Q: The target is a bHLH domain-containing protein from Solanaceae, possibly just one domain of it.

Target sequence: MYKRSPLQAQDHVIAERKRREKMGDLFISLSKIVPGLKKLDKSSILGDTIEYMKELQEQVKLLEESKKNIPSALEYNDSNKEHVLGSNKIKVRIMDKSVLINIHCNKQDGMLGRVLVQMEQLHLSVHDMRIMPFGPTNLEISILAQMEDGCCINVHDIVKAIQINILDLVNN

Starting minibinder, 83 residues: MSSSEIIENLVIEFKEDGSINLKILPELRKPIKDPEILDEILDLAVKYLGANKEEKKEIIEKIKKEIEKIDDEEFKEIRKKLL

Co-folded model of the target and the binder:
Amino acid sequence: MYKRSPLQAQDHVIAERKRREKMGDLFISLSKIVPGLKKLDKSSILGDTIEYMKELQEQVKLLEESKKNIPSALEYNDSNKEHVLGSNKIKVRIMDKSVLINIHCNKQDGMLGRVLVQMEQLHLSVHDMRIMPFGPTNLEISILAQMEDGCCINVHDIVKAIQINILDLVNN
Amino acid sequence: MSSSEIIENLVIEFKEDGSINLKILPELRKPIKDPEILDEILDLAVKYLGANKEEKKEIIEKIKKEIEKIDDEEFKEIRKKLL
């Protein structure tokens, strides 16, 4: 008479071992992904993983803020600028501490004074400013400036300040 | 900081292409005593850009009169050298 081993009991043991192996494999995978692990116990790996995720979230936030300063402005310039299709009246380029600003605007009393005041408020030292007629009612203003010590403004901040304080569409 | 002085010793160049350059001389970074003089000069410069030949002559003379109101002897000496 053949004696069969209980297959259900053996399946349960095998299933439990597979679960333990999967858990171990997951921690091994985390240890390969997370840099600078202090200890290899499960609690330390999870703690370091949480800190690493927080650091990555901060880096994503910083990268998202920096994208506003570079790719969008360059992509708009080629197709629409020569025909004045709207909102793109201001171009700002920053290289190290040098700032180049181009403004296309209507002639307005007190405009140049406001431009100089705004540059000072942004902590930009103007070296040269060229004003050129652009049609009968418009100007092109080109500004070469230097960032003052401790100035950390970006392109978006300069464009926004010029739009609000110089190209203010509500009043002028 | 927001009540800062406007510190500019300006050279106004009237270019042959009809443009104007404002250059700031770093060695003469002194406050202009009367900011209304600067505002008037800058507004006259804008009017120059759209003016005819006779009006341009009149505007230049008005600008010279406003510049003479600036009470800064070092500025006056440098202006003589540049003009």

What does the site look like?

A: It combines an exposed strand with nearby helix and loop residues. The binder's third strand pairs with the backbone of target Met129 and Ile131, while its first helix rests against target Lys107, Leu112 and Ile131. All structures and binding effects here are predictions, not experimental findings. Each round makes replacements in the best binder so far, called the reference.

Q: How would binding to the target shift if the binder took on I41V and A45V?

A: It would probably strengthen. Both sit in the first helix. Binder Ala45 has no steady target contact, whereas the larger valine reaches target Leu112. Position 41 stays out of contact. The added hydrophobic packing is a plausible cause, though neither replacement is tested alone. Both enter the reference.

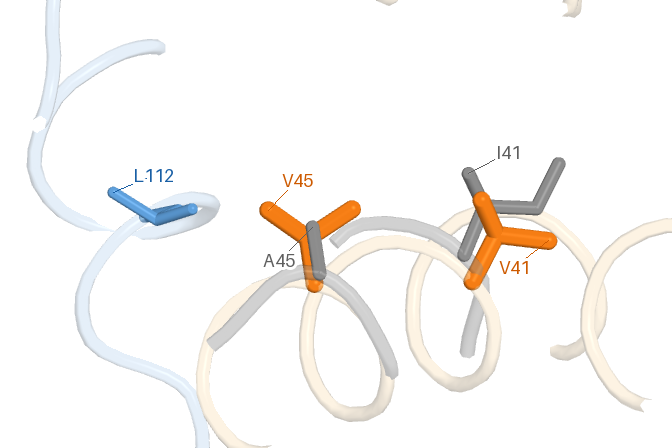
A45V and I41V with target Leu112, showing old side chains in gray, new ones in orange and the target in blue. Dashes in these pictures mark polar contacts in a single prediction; the discussion ignores those that don't recur across predictions.

Q: Any binding benefit from L82F?

A: No predicted benefit, and no real harm. In the binder's third helix, neither leucine nor phenylalanine keeps in contact with the target, so the ring seems to add nothing to the interface. The reference stands.

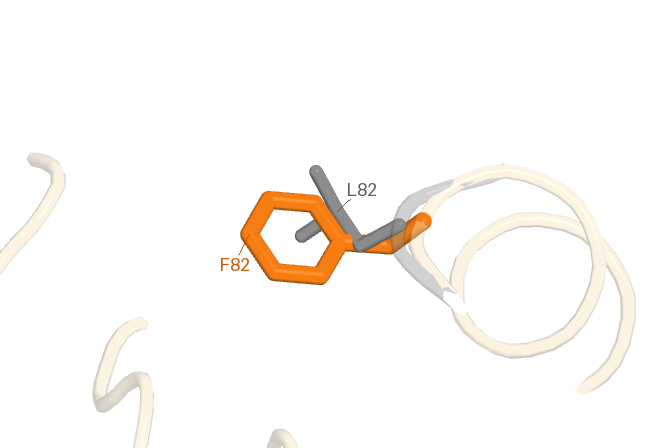
L82F, with no target residue close enough to draw.

Q: What happens to binding if we go with V45W and V46D?

A: Predicted binding gets much weaker. In the reference, both binder valines lean on target Leu112, and Val46 also meets target Lys107. The variant cannot be placed reliably, so its contacts are unknown. Tryptophan may crowd the patch, and aspartate may bury a charge against leucine. Both are dropped.

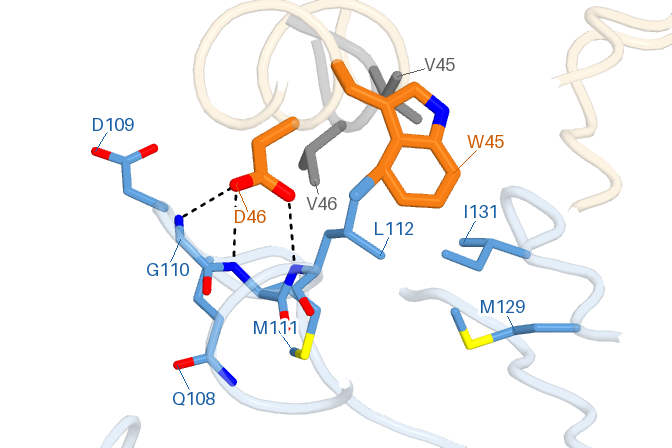
V45W and V46D with target residues including Gly110, Leu112, Met129 and Ile131.

Q: Suppose I introduce I20L and L49R. What happens to binding?

A: It is expected to decrease sharply. Binder Ile20, on the third strand, shares a backbone hydrogen bond with target Ile131, while the binder's helical Leu49 nestles against target Ile131 and Leu139. No dependable arrangement emerges for the variant. Charged arginine probably suits that nonpolar patch poorly, though leucine may also support the strand less well. Neither is kept.

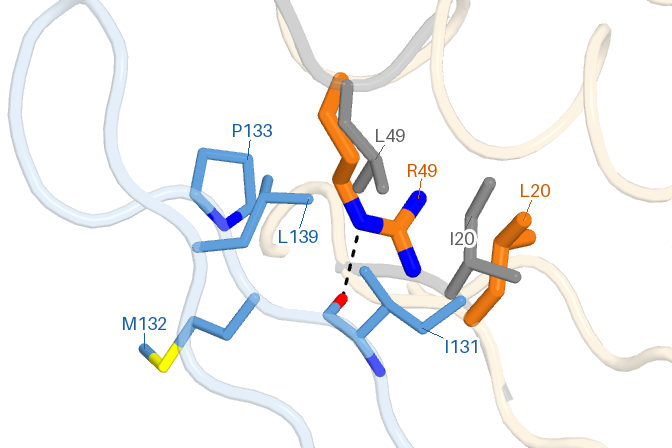
I20L and L49R with target Ile131, Met132, Pro133 and Leu139.

Q: Does the variant with I6L and I20V hold on to the target more tightly?

A: Yes, according to the prediction. Position 6, in the binder's first strand, has no lasting target contact either way. Binder Val20 keeps the backbone bond to target Ile131. Valine is smaller than isoleucine and shares its strand-friendly branching, but the contacts don't explain the gain. This pair joins the reference.

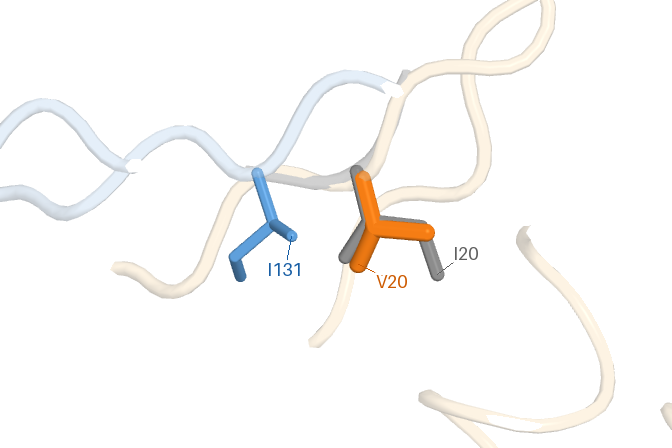
I20V with target Ile131.

Q: How would binding shift if the binder took on L10F and L22K?

A: It would likely weaken greatly. Binder Leu10, in the second strand, only grazes target Leu116. Binder Leu22, in the third, bonds to the backbone of target Met129 and packs against it and Ile131. The variant has no trustworthy bound structure. Lysine's charge between those hydrophobic residues is a likely problem, although phenylalanine may contribute. The reference stays.

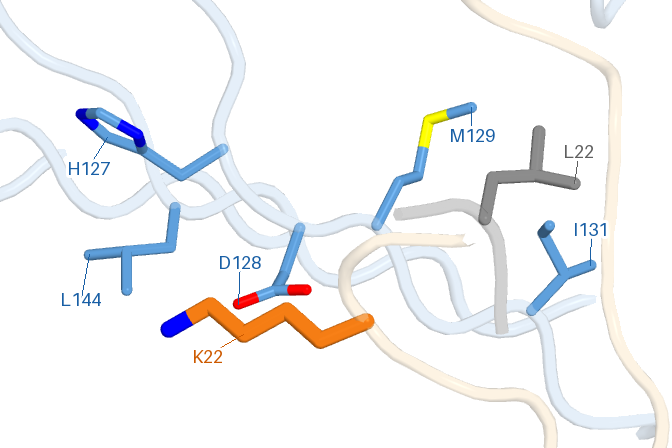
L22K laid onto the earlier design's pose, with target His127, Asp128, Met129, Ile131 and Leu144.

Q: Any binding benefit from L22Y with K23S?

A: None. The pair is a large predicted liability. Binder Tyr22 retains leucine's backbone bond and its packing against target Met129 and Ile131. Next door, lysine and serine alike just brush target His127 and Asp128. These unchanged contacts leave the loss unexplained, though a bulky ring with a polar tip may fit less comfortably. Neither replacement carries forward.

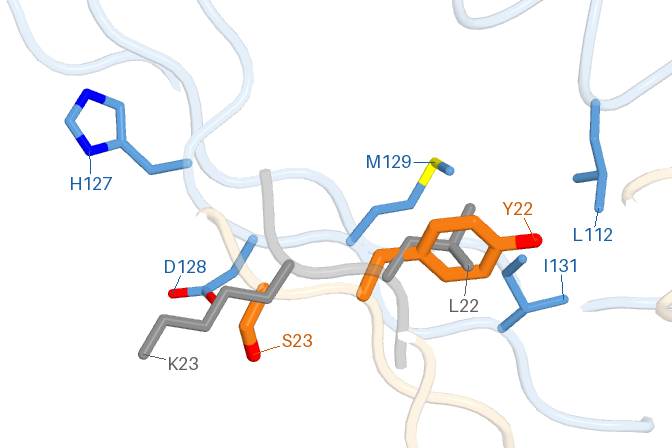
L22Y and K23S with target Leu112, His127, Asp128, Met129 and Ile131.

Q: What happens to binding if we go with D17S?

A: Modelled binding gets much weaker. Asp17, in a binder loop, forms a salt bridge with target Arg130, while neutral serine finds no steady partner. Binder Ser19 also loses its hydrogen bond to that arginine, and binder Ile24 loses both its packing against target Val126 and its backbone bond to target His127. The charge pair may therefore help seat the whole strand. Aspartate stays.

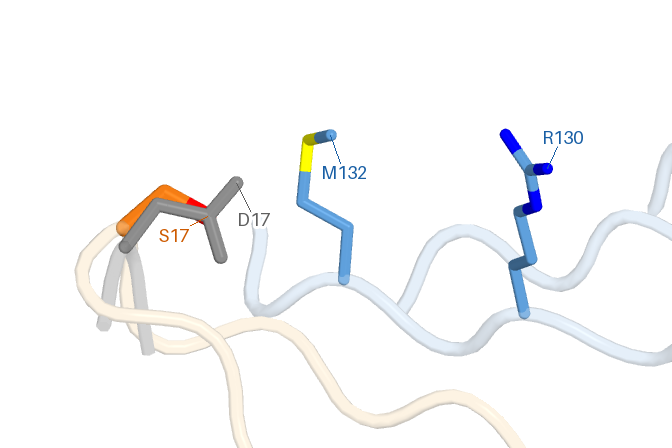
D17S with target Arg130 and Met132.

Q: Say I introduce V20F and L22I. What happens to binding?

A: It decreases steeply in the prediction. Binder Phe20 keeps its backbone bond and adds packing against target Leu112 and Ile131, while binder Ile22 preserves leucine's contacts. However, binder Val45 parts from target Leu112, and binder Val46 from target Lys107. The ring may push the helix aside, so a new contact can come at a cost elsewhere. The pair is discarded.

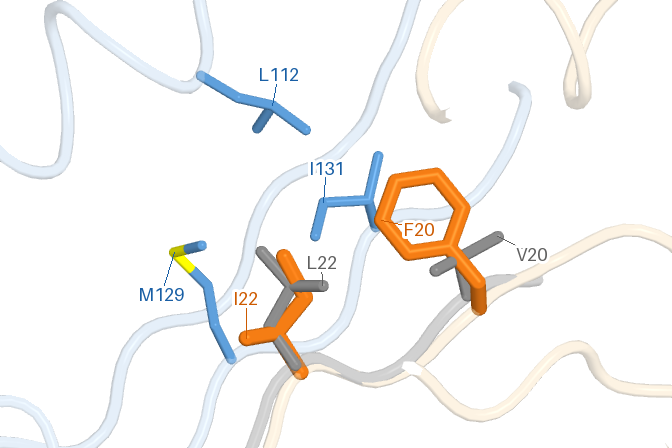
V20F and L22I with target Leu112, Met129 and Ile131.

Q: Does the variant with L10I and V45G hold on more tightly?

A: Seemingly not; its predicted grip stays similar. Binder position 10 still only skims target Leu116. Glycine, lacking a side chain, gives up valine's packing against target Leu112. Binder Ser19 loses its hydrogen bond to target Arg130, and binder Val46 leaves target Lys107. Meanwhile, binder Leu49 gains a backbone hydrogen bond to that lysine and packing against target Pro133. Gains and losses may balance, and the reference is unchanged.

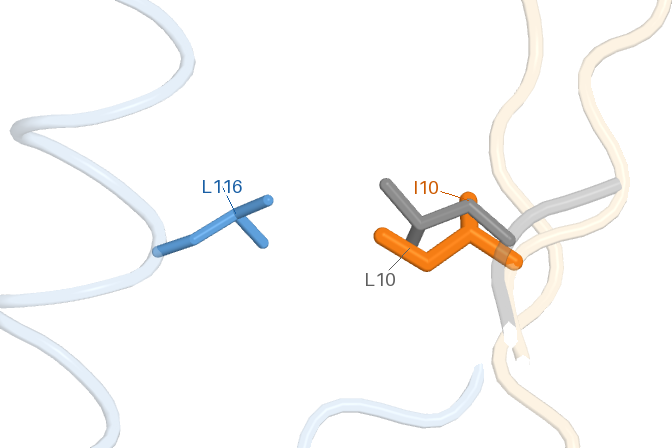
L10I with target Leu116.

Q: How would binding shift if the binder took on D17I and I24N?

A: It would likely weaken a great deal. Isoleucine cannot reproduce the salt bridge from binder Asp17 to target Arg130. Binder Ile24 lies against target Val126 and pairs with the backbone of target His127, and polar asparagine is probably a poorer partner for that valine. The variant's placement is too uncertain to show what survives, and neither replacement is retained.

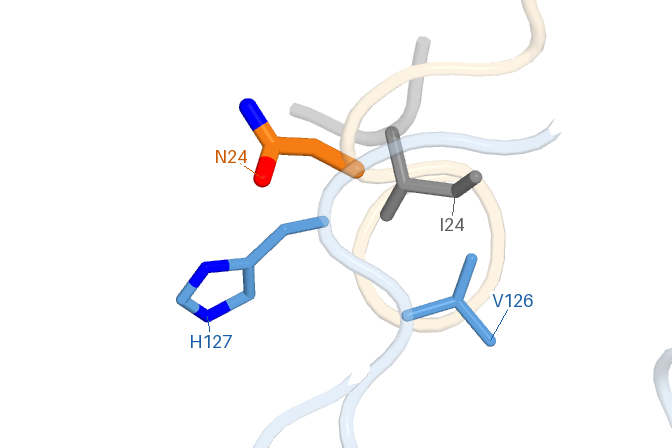
I24N with target Val126 and His127.

Q: Any binding benefit from V20T and L22M?

A: None; they are a predicted liability. Both binder positions keep their backbone bonds, and methionine covers target Met129 and Ile131 as leucine does. The contacts offer no explanation, but threonine's hydroxyl or methionine's flexibility could be costly in this hydrophobic setting. The reference holds.

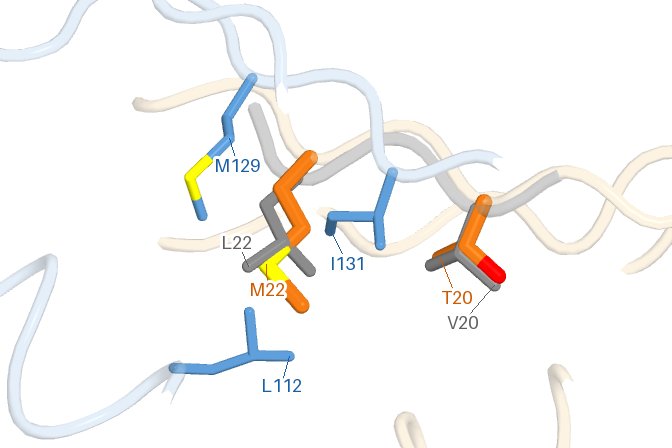
V20T and L22M with target Leu112, Met129 and Ile131.

Q: What happens to binding if we go with L10I alone?

A: It is predicted to improve. Binder Ile10 makes the same glancing contact with target Leu116 as leucine, so the cause isn't evident there. Isoleucine's preference for strands may steady the binder. Since adding V45G erases this gain, binder Val45 appears worth keeping. L10I enters the reference.

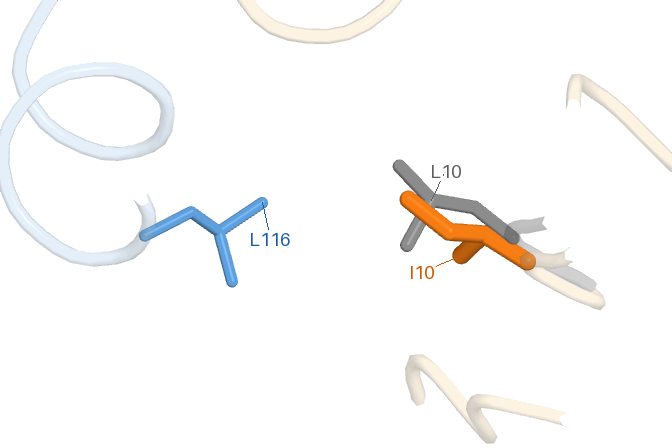
L10I with target Leu116.

Q: Suppose I introduce D17Y and S19I. What happens to binding?

A: Computed binding decreases. Binder Tyr17 trades the salt bridge with target Arg130 for a faint touch on target Pro133. On the binder's third strand, Ser19 rests against target Met132, and isoleucine there reaches target Arg130 as well. That extra packing apparently fails to make up for the lost charge pair. Both replacements are set aside.

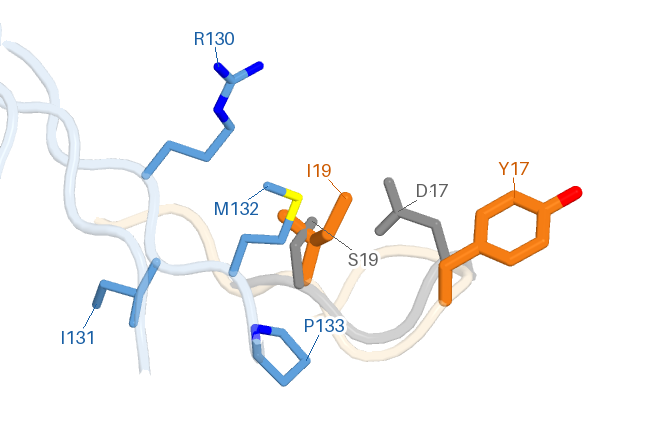
D17Y and S19I with target Arg130, Ile131, Met132 and Pro133.

Q: Does the variant with S3I and K30R hold on more tightly?

A: Seemingly not; its modelled grip is about the same. Binder position 3 is in the first strand and position 30 in a loop. Neither engages the target steadily before or after, which probably explains the lack of effect. The reference remains.

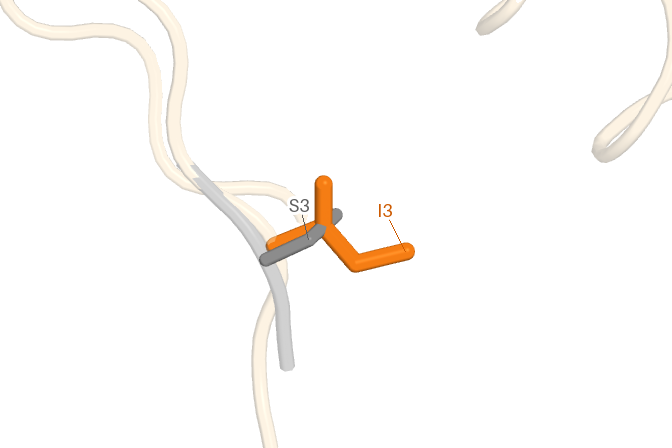
S3I, with no target residue near enough to show.

Q: How would binding shift if the binder took on D17L and I24V?

A: It would likely weaken severely. Leucine removes the binder charge that pairs with target Arg130. Valine shortens the side chain facing target Val126, at the position that bonds to the backbone of target His127. With no reliable complex, the new contacts are unknown. The loss fits every other replacement of binder Asp17, but valine's share cannot be separated. Neither is adopted.

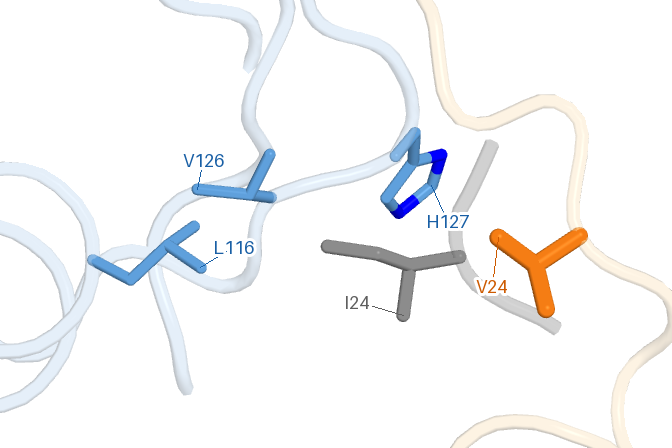
I24V laid onto the earlier design's pose, with target Leu116, Val126 and His127.

Q: Any binding benefit from S4K?

A: Neither benefit nor harm is predicted. At this spot in the binder's first strand, serine and lysine both lack a stable target contact, so the added charge seems to have no partner there. The reference keeps serine.

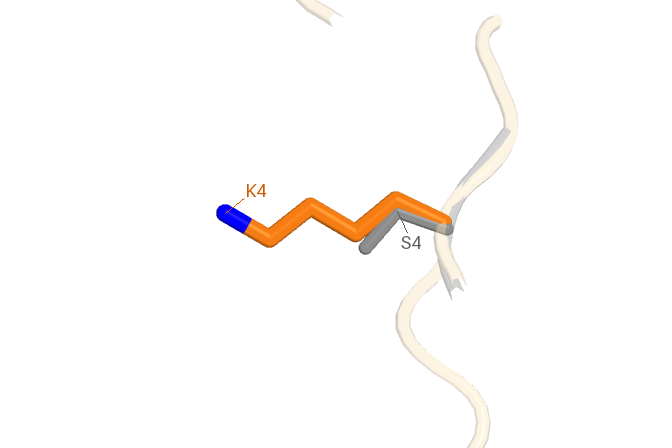
S4K, with no target residue close enough to draw.

Q: Which design comes out best overall?

A: The one carrying I6L, L10I, I20V, I41V and A45V. It is predicted to bind far better than the starting design, and its interface is modelled with confidence.

Its sequence: MSSSELIENIVIEFKEDGSVNLKILPELRKPIKDPEILDEVLDLVVKYLGANKEEKKEIIEKIKKEIEKIDDEEFKEIRKKLL

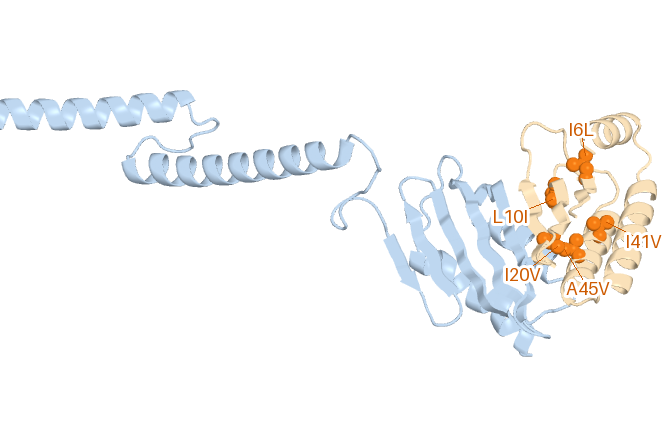
The whole final complex, with the target pale blue, the binder pale orange and side chains that differ from the start as orange spheres.

Q: So what does this target want from a binder?

A: The predictions favor a binder strand whose positions 20, 22 and 24 pair with the backbones of target Ile131, Met129 and His127, respectively. Moderately sized hydrophobic side chains suit it: valine at 20, leucine at 22 and isoleucine at 24. They also favor binder Asp17 opposite target Arg130, since every variant lacking that negative charge fares worse.

On the binder's helix, Leu42, Val45 and Val46 cover target Leu112, binder Leu49 meets target Ile131 and Leu139, and binder Asp43 hydrogen-bonds to the backbone of target Gly110. At the fringe, isoleucine is preferred to leucine at binder position 10.

The predictions argue against charges at binder positions 22, 46 and 49, and against large rings at 20, 22 and 45, though these warnings all come from paired replacements. Overall, they favor compact nonpolar packing around the paired strands, with the salt bridge intact.